# Mutating a minibinder against a polymerase beta nucleotidyltransferase domain

The target is a polymerase beta nucleotidyltransferase domain-containing protein from Euryarchaeota: MAEKKDVIYRDFEFLKDDVLAVLLFGSAVDCSSSRDIDVCIVSPEGYDIREVFKRVDVVGKKYDVWLFEELPLYMKIEVIEKHVIVFCRDELELYEYFYHFRKLWKDQERRNRITREDLEQMVS

The starting design is a helical minibinder of 87 residues: MLELILRVLDKFSEFSQQTIKQVLFFIKEHFYFMSKDPEISNNEIFRFMKVSVKTLHAIAKEGKQKSQEFKEELAYFKRLIREFMAQ

Here is the predicted structure of the unmutated complex.
């Protein structure tokens, strides 16, 4: 983990001045070594994920990169509840941001996404 | 599911920006669940599929879904899906 985290840090450190945090989640936290490394970029101001694809060989390095702000709420909660910080500019800012989504999760369940049935209607 | 996705992608020229973004997000999420199977997540074609759908989504967010860049990436994405299914 420590050696792997150092490699990941070097691969993503170019983001250090542009984003709030870079986190590991999913199988990377569970130490499932045979799957992709799930990397979550936290940037409340926004970020263009294509800039990552230009600079990092995500296919060869087996990174699966996500923007936190684009995740559905249930996935945001998965990241919040179980992650490893690769780097973060301000942990207080990060946890205040996370707290906002925890409150949203407790207060509601809302679906705004396309379903399989929607796709079937699109092609019928 | 992948066959359904291909059929929907063939109709993208008929869809609004909003619909395209929603469909691409659905596909990203579906691939997330697929990637929990190590045989799928270790497949190199599947890794290119994950990058490609995220690229398409980023282009559509800029409102450039009618651009040549989007059309070329979409054709590539559909080819990747067909190759993955043929394995």
């Amino acid at each position: 983990m420590a050696e792997k985290k150092d490699v990941i840090y070097r691969d993503f450190e170019f983001l250090k001045d542009d984003v709030l945090a870079v986190l590991l989640f999913g199988s990377a936290v569970d130490c499932s070594s045979s799957r992709d490394i799930d990397v979550c970029i936290v940037s409340p101001e926004g970020y263009d994920i294509r800039e990552v694809f230009k600079r990092v060989d995500v296919v060869g390095k087996k990174y699966d990169v996500w923007l936190f702000e684009e995740l559905p709420l249930y996935m945001k909660i998965e990241v919040i509840e179980k992650h490893v910080i690769v780097f973060c500019r301000d942990e207080l800012e990060l946890y205040e941001y996370f707290y906002h989504f925890r409150k949203l999760w407790k207060d509601q369940e809302r679906r705004n996404r396309i379903t399989r049935e929607d796709l079937e209607q699109m092609v019928s | 599911m992948l066959e359904l996705i291909l059929r929907v992608l063939d109709k993208f020229s008929e869809f609004s920006q909003q619909t395209i973004k929603q469909v691409l997000f659905f596909i990203k999420e579906h691939f997330y669940f697929m990637s929990k199977d190590p045989e799928i997540s270790n497949n190199e074609i599947f890794r290119f599929m994950k990058v490609s759908v995220k690229t398409l989504h980023a282009i559509a967010k800029e409102g450039k879904q009618k651009s040549q860049e989007f059309k070329e990436e979409l054709a590539y994405f559909k080819r990747l899906i067909r190759e993955f299914m043929a394995q």

The binder's first two helices cover a greasy patch around target Ile114, Leu119, Met122 and Val123, and helix 2 continues past Trp66, Glu70 and Tyr74. Helix 4 crosses a mixed surface, where target Phe53 and Val59 lie among the charged Asp36, Arg50 and Asp64.

All structures and effects on binding here come from computational prediction, not measurement. Each step tries one mutation on the current lead, the best design so far.

## Thr55 to Ile

What happens when this helix 4 threonine becomes isoleucine? The result is a large predicted loss. Thr55 rests against target Arg50, and the variant cannot be placed reliably on the target. The spot may need something small or polar.

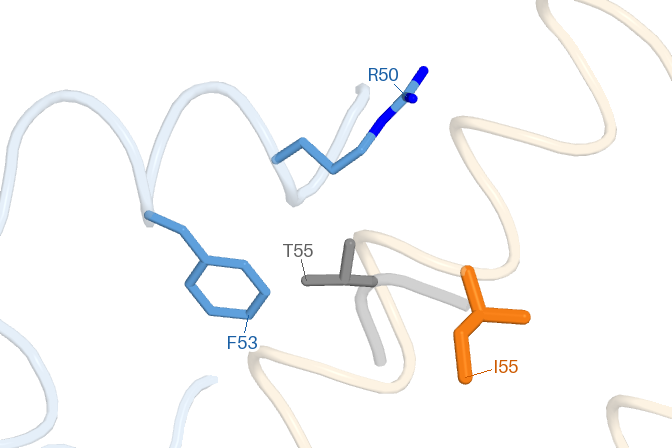
Thr55 to Ile, overlaid on the earlier pose, with the old side chain gray, the new one orange, and target Arg50 and Phe53 blue. Each close-up shows one of several predicted models, with close polar atoms joined by dashes; the discussion ignores those that don't recur across predictions.

## Lys50 to Asn

Can asparagine stand in for lysine on the same helix? It is predicted to impair binding severely. Lys50 forms salt bridges with target Asp36 and Asp64. The variant has no dependable pose, but a short, neutral amide would presumably serve this acidic pair poorly.

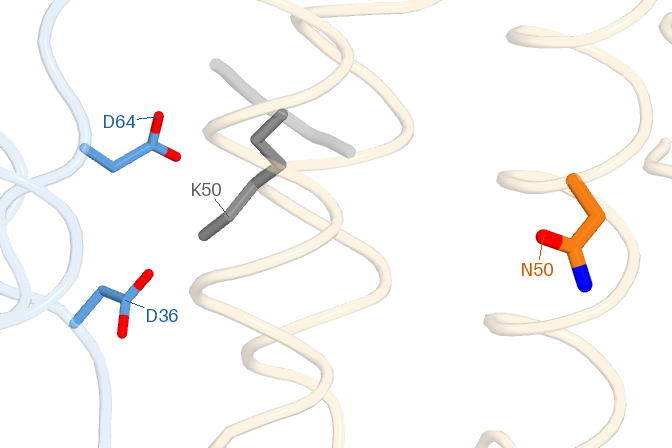
Lys50 to Asn, overlaid on the earlier pose, beside target Asp36 and Asp64.

## Glu29 to Ala

How does the design fare with this helix 2 glutamate trimmed to alanine? It underperforms badly in silico. Glu29 pairs with target Arg113 and both touches and hydrogen-bonds to Tyr74. Alanine can make neither polar interaction, though without a trustworthy model of the complex the cause stays uncertain.

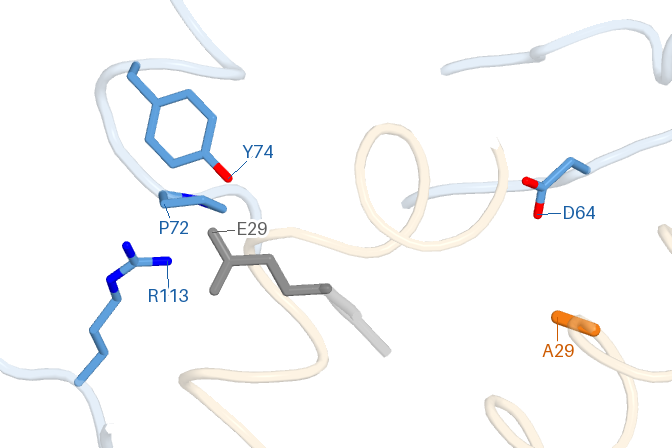
Glu29 to Ala, overlaid on the earlier pose, with target Asp64, Pro72, Tyr74 and Arg113.

## Ser41 to Lys

What does a lysine do in helix 3? It brings a predicted loss. Both side chains only graze target Arg35 and Asp36, so the contacts do not explain the result. Repulsion from Arg35 is one possibility.

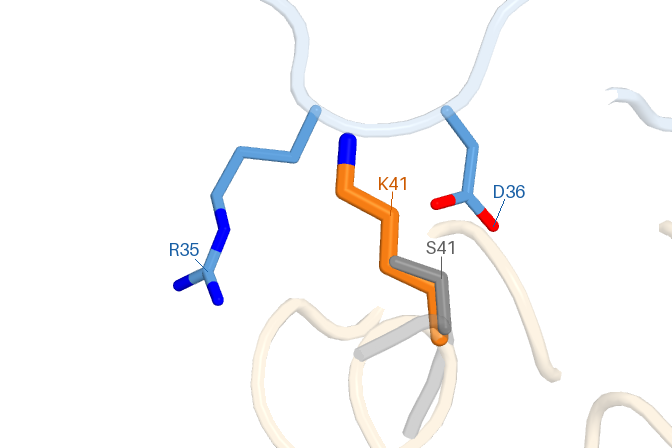
Ser41 to Lys near target Arg35 and Asp36.

## Glu29 to Lys

Does reversing the charge at binder position 29 matter? Predicted binding stays about level, and the mutation is not kept. Lysine gives up the salt bridge to target Arg113 and only brushes Tyr74, while binder Lys11 loses its hydrogen bond to the backbone of target Met122. Glutamate's polar contacts therefore look dispensable. Alanine may instead have lacked the length that glutamate and lysine share.

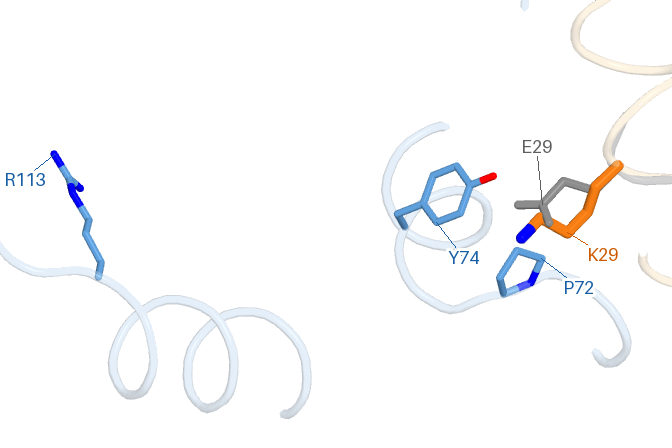
Glu29 to Lys with target Pro72, Tyr74 and Arg113.

## Ile59 to Arg

What if this helix 4 isoleucine becomes arginine? A large predicted loss follows. Ile59 lies against target Arg50, so the mutation may force two positive charges together. The variant finds no convincing placement in which to check that idea.

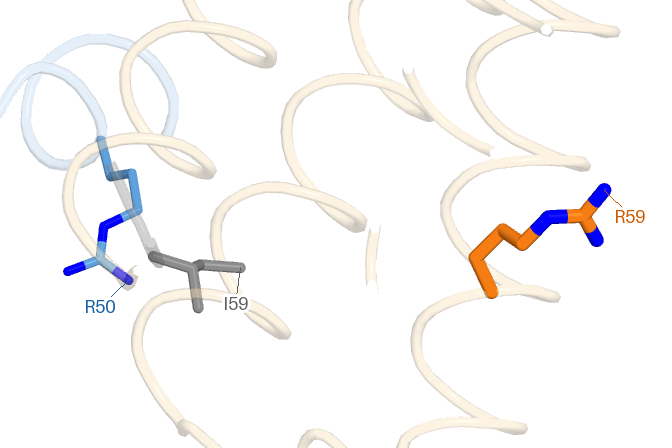
Ile59 to Arg, overlaid on the earlier pose, beside target Arg50.

## Arg47 to Lys

Are two positive residues interchangeable at this helix 4 position? Lysine underperforms in silico. Arg47 forms a salt bridge with target Asp36 and leans on Val59 and Lys62. Lysine keeps the Val59 contact and stays near the like-charged Lys62, but loses the bridge, suggesting that arginine's longer reach matters.

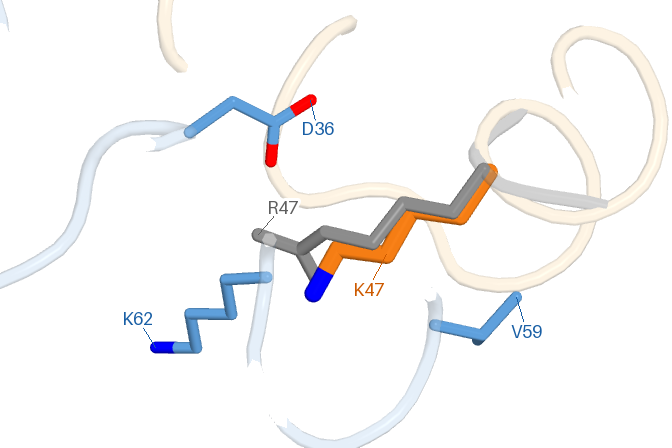
Arg47 to Lys with target Asp36, Val59 and Lys62.

## Phe48 to Leu

Does the next binder position need its aromatic ring? Leucine makes little predicted difference, and the current lead keeps phenylalanine. Both residues sit against target Val59, which seems content with either hydrophobic partner.

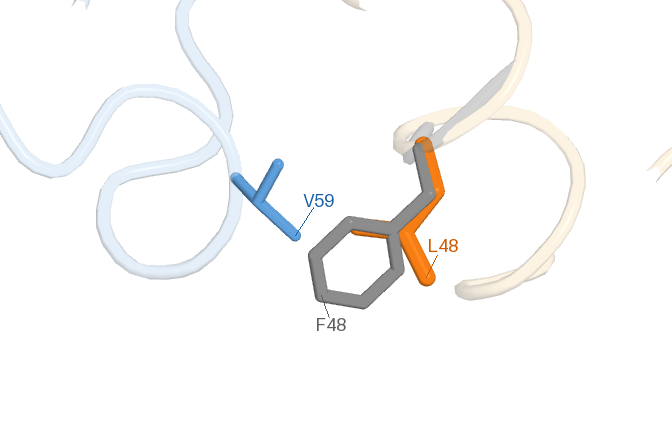
Phe48 to Leu beside target Val59.

## Phe33 to Met

What comes of exchanging this helix 2 ring for methionine? The variant outperforms the start by a wide margin in silico and becomes the current lead. Both side chains contact target Tyr74, so the contacts alone do not account for the gain. Flexible methionine may fit more comfortably than a rigid ring.

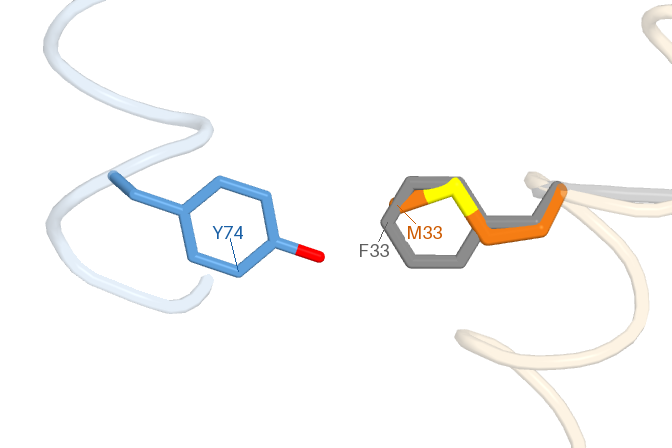
Phe33 to Met beside target Tyr74.

## Phe25 to Gln

How does glutamine compare with phenylalanine earlier in helix 2? It is predicted to improve binding, and joins Met33 in the current lead. The ring presses on target Glu70 and Pro72, whereas glutamine scarcely reaches them. Binder Glu29 also shifts its packing from target Tyr74 to Pro72. Removing a bulky hydrophobe from beside a carboxylate may be what helps.

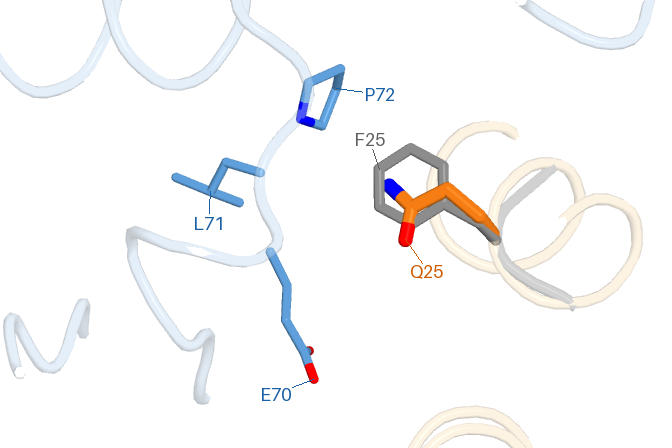
Binder Phe25 to Gln with target Glu70, Leu71 and Pro72.

## Lys50 to Leu

Would a hydrophobic residue suit binder position 50? Leucine gives a predicted loss. The salt bridges to target Asp36 and Asp64 vanish, leaving faint contact with Asp64. New hydrogen bonds, from binder Asn42 to target Lys62 and from binder Arg47 to the backbone of target Tyr63, do not compensate. Together with asparagine, this points to a need for positive charge.

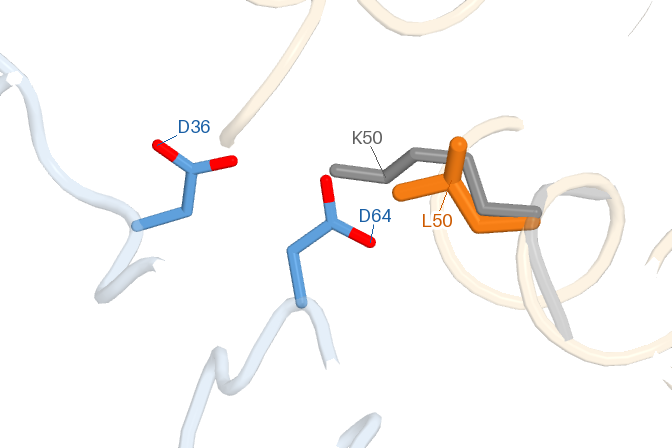
Lys50 to Leu beside target Asp36 and Asp64.

## Arg47 to Gln

What about a neutral glutamine at binder position 47? It is predicted to impair binding. Glutamine still touches target Val59 and removes the like-charge pairing with Lys62, which gains a hydrogen bond with binder Asn42. However, the salt bridge to target Asp36 becomes a hydrogen bond. Both replacements lose that bridge, making it the likely reason arginine is favored.

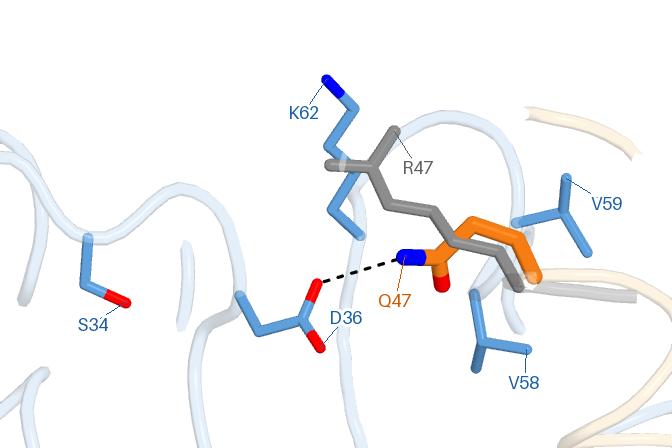
Arg47 to Gln with target Ser34, Asp36, Val58, Val59 and Lys62.

## Gln22 to Val

Does valine change anything at this helix 2 position? The prediction is essentially a tie, so glutamine stays. Either residue meets target Ile114, and extra hydrophobicity apparently adds little. Elsewhere, binder Asn42 replaces Pro38 against target Arg35.

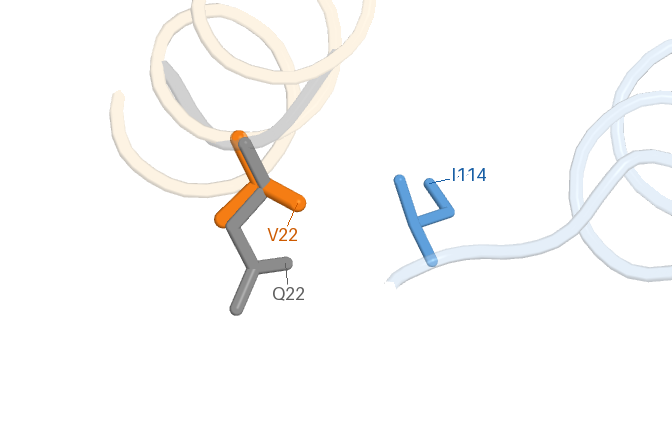
Gln22 to Val beside target Ile114.

## Lys54 to Met

Can methionine, similar in shape but uncharged, replace this helix 4 lysine? It underperforms heavily in silico. Methionine keeps contact with target Phe53 and Trp66 and adds packing against Ile49 and Val65, but forfeits the salt bridge to Asp64 and the hydrogen bond to the Val65 backbone. Binder Tyr32 and Pro38 also lose touch with target Phe25 and Arg35, respectively. Added packing seems a poor substitute for lysine's charged tip.

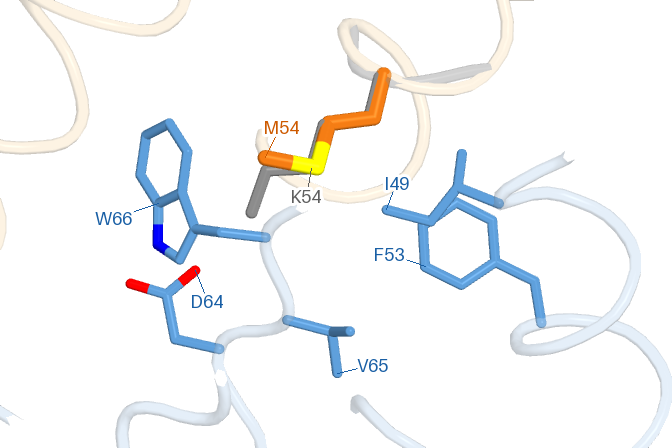
Lys54 to Met among target Ile49, Phe53, Asp64, Val65 and Trp66.

## Phe26 to Tyr

What does adding a hydroxyl to this helix 2 ring do? Predicted binding hardly moves, and the current lead is unchanged. Both rings cover target Ile114, Thr115 and Leu119, so the shared aromatic surface probably does the work.

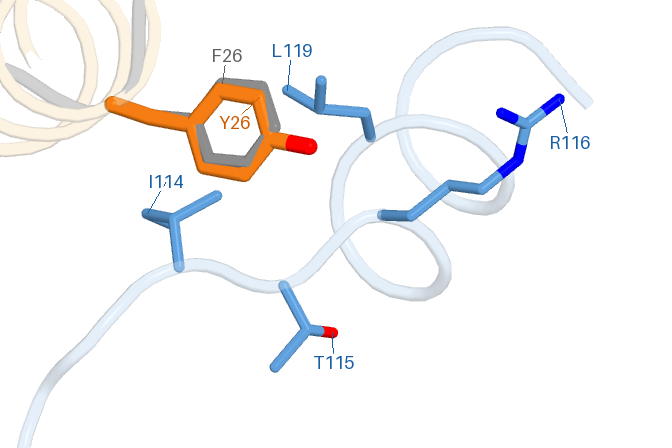
Phe26 to Tyr with target Ile114, Thr115, Arg116 and Leu119.

## Lys28 to Ser

How does serine fare in place of this helix 2 lysine? It performs comparably in silico and is not carried forward. Contact with target Trp66 survives, the salt bridge to Glu70 goes, and binder Lys54 picks up contact with target Ile49. Some salt bridges appear to matter much less than others.

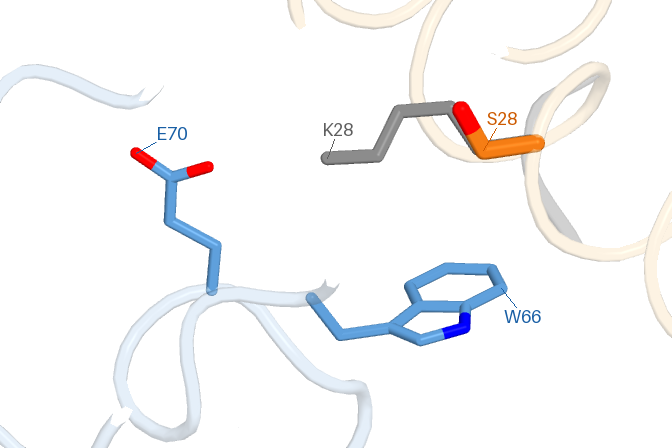
Lys28 to Ser beside target Trp66 and Glu70.

## Gln25 to Asn

Does shortening the amide at binder position 25 have an effect? There is no clear predicted change, so glutamine remains. It only skims target Glu70 and Pro72, and asparagine makes no lasting target contact. This fits the idea that the earlier gain comes from removing the ring.

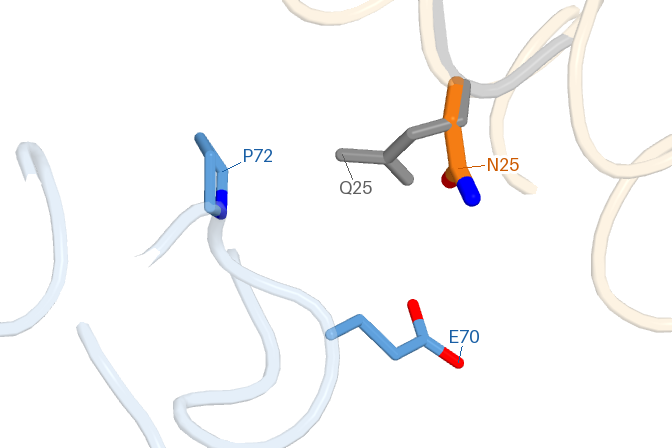
Gln25 to Asn near target Glu70 and Pro72.

## What the target wants from a binder

The best design carries Phe33 to Met and Phe25 to Gln, and far outperforms the start in silico: MLELILRVLDKFSEFSQQTIKQVLQFIKEHFYMMSKDPEISNNEIFRFMKVSVKTLHAIAKEGKQKSQEFKEELAYFKRLIREFMAQ

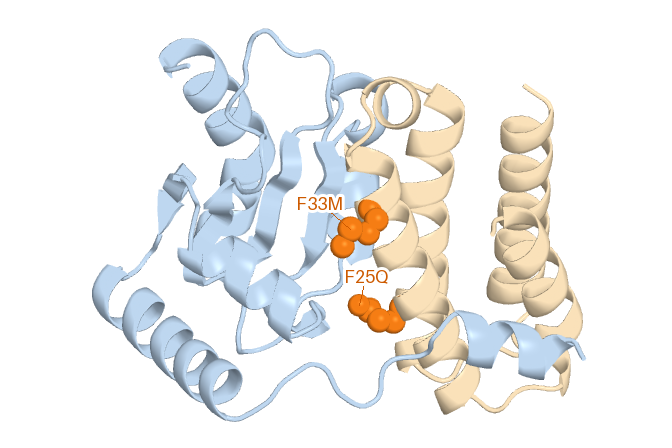
The final complex, with the target pale blue, the binder pale orange, and the changed side chains, Gln25 and Met33, as orange spheres.

The predictions favor positive side chains on helix 4 facing target Asp36 and Asp64: arginine at binder position 47 and lysines at 50 and 54. Every replacement tried there brings a predicted loss. Near target Arg50, they favor threonine over isoleucine at binder position 55 and disfavor arginine at 59. Lysine at 41, near target Arg35, is also disfavored.

On helix 2, the predictions prefer methionine at 33 and a modest polar residue at 25 to phenylalanine at either. Position 29 accepts a long side chain of either charge, but not alanine. Binder positions 22, 26, 28 and 48 each tolerate the one alternative tried, which preserves their packing.

The modelled interface also rests on hydrophobic binder Leu4, Val8, Phe15 and Val23 over target Leu119, Met122 and Val123, and on binder Tyr32, which lies against target Trp66 and Met75 and hydrogen-bonds to Glu78. No step tests these positions, so their importance is inferred from the predicted structure alone.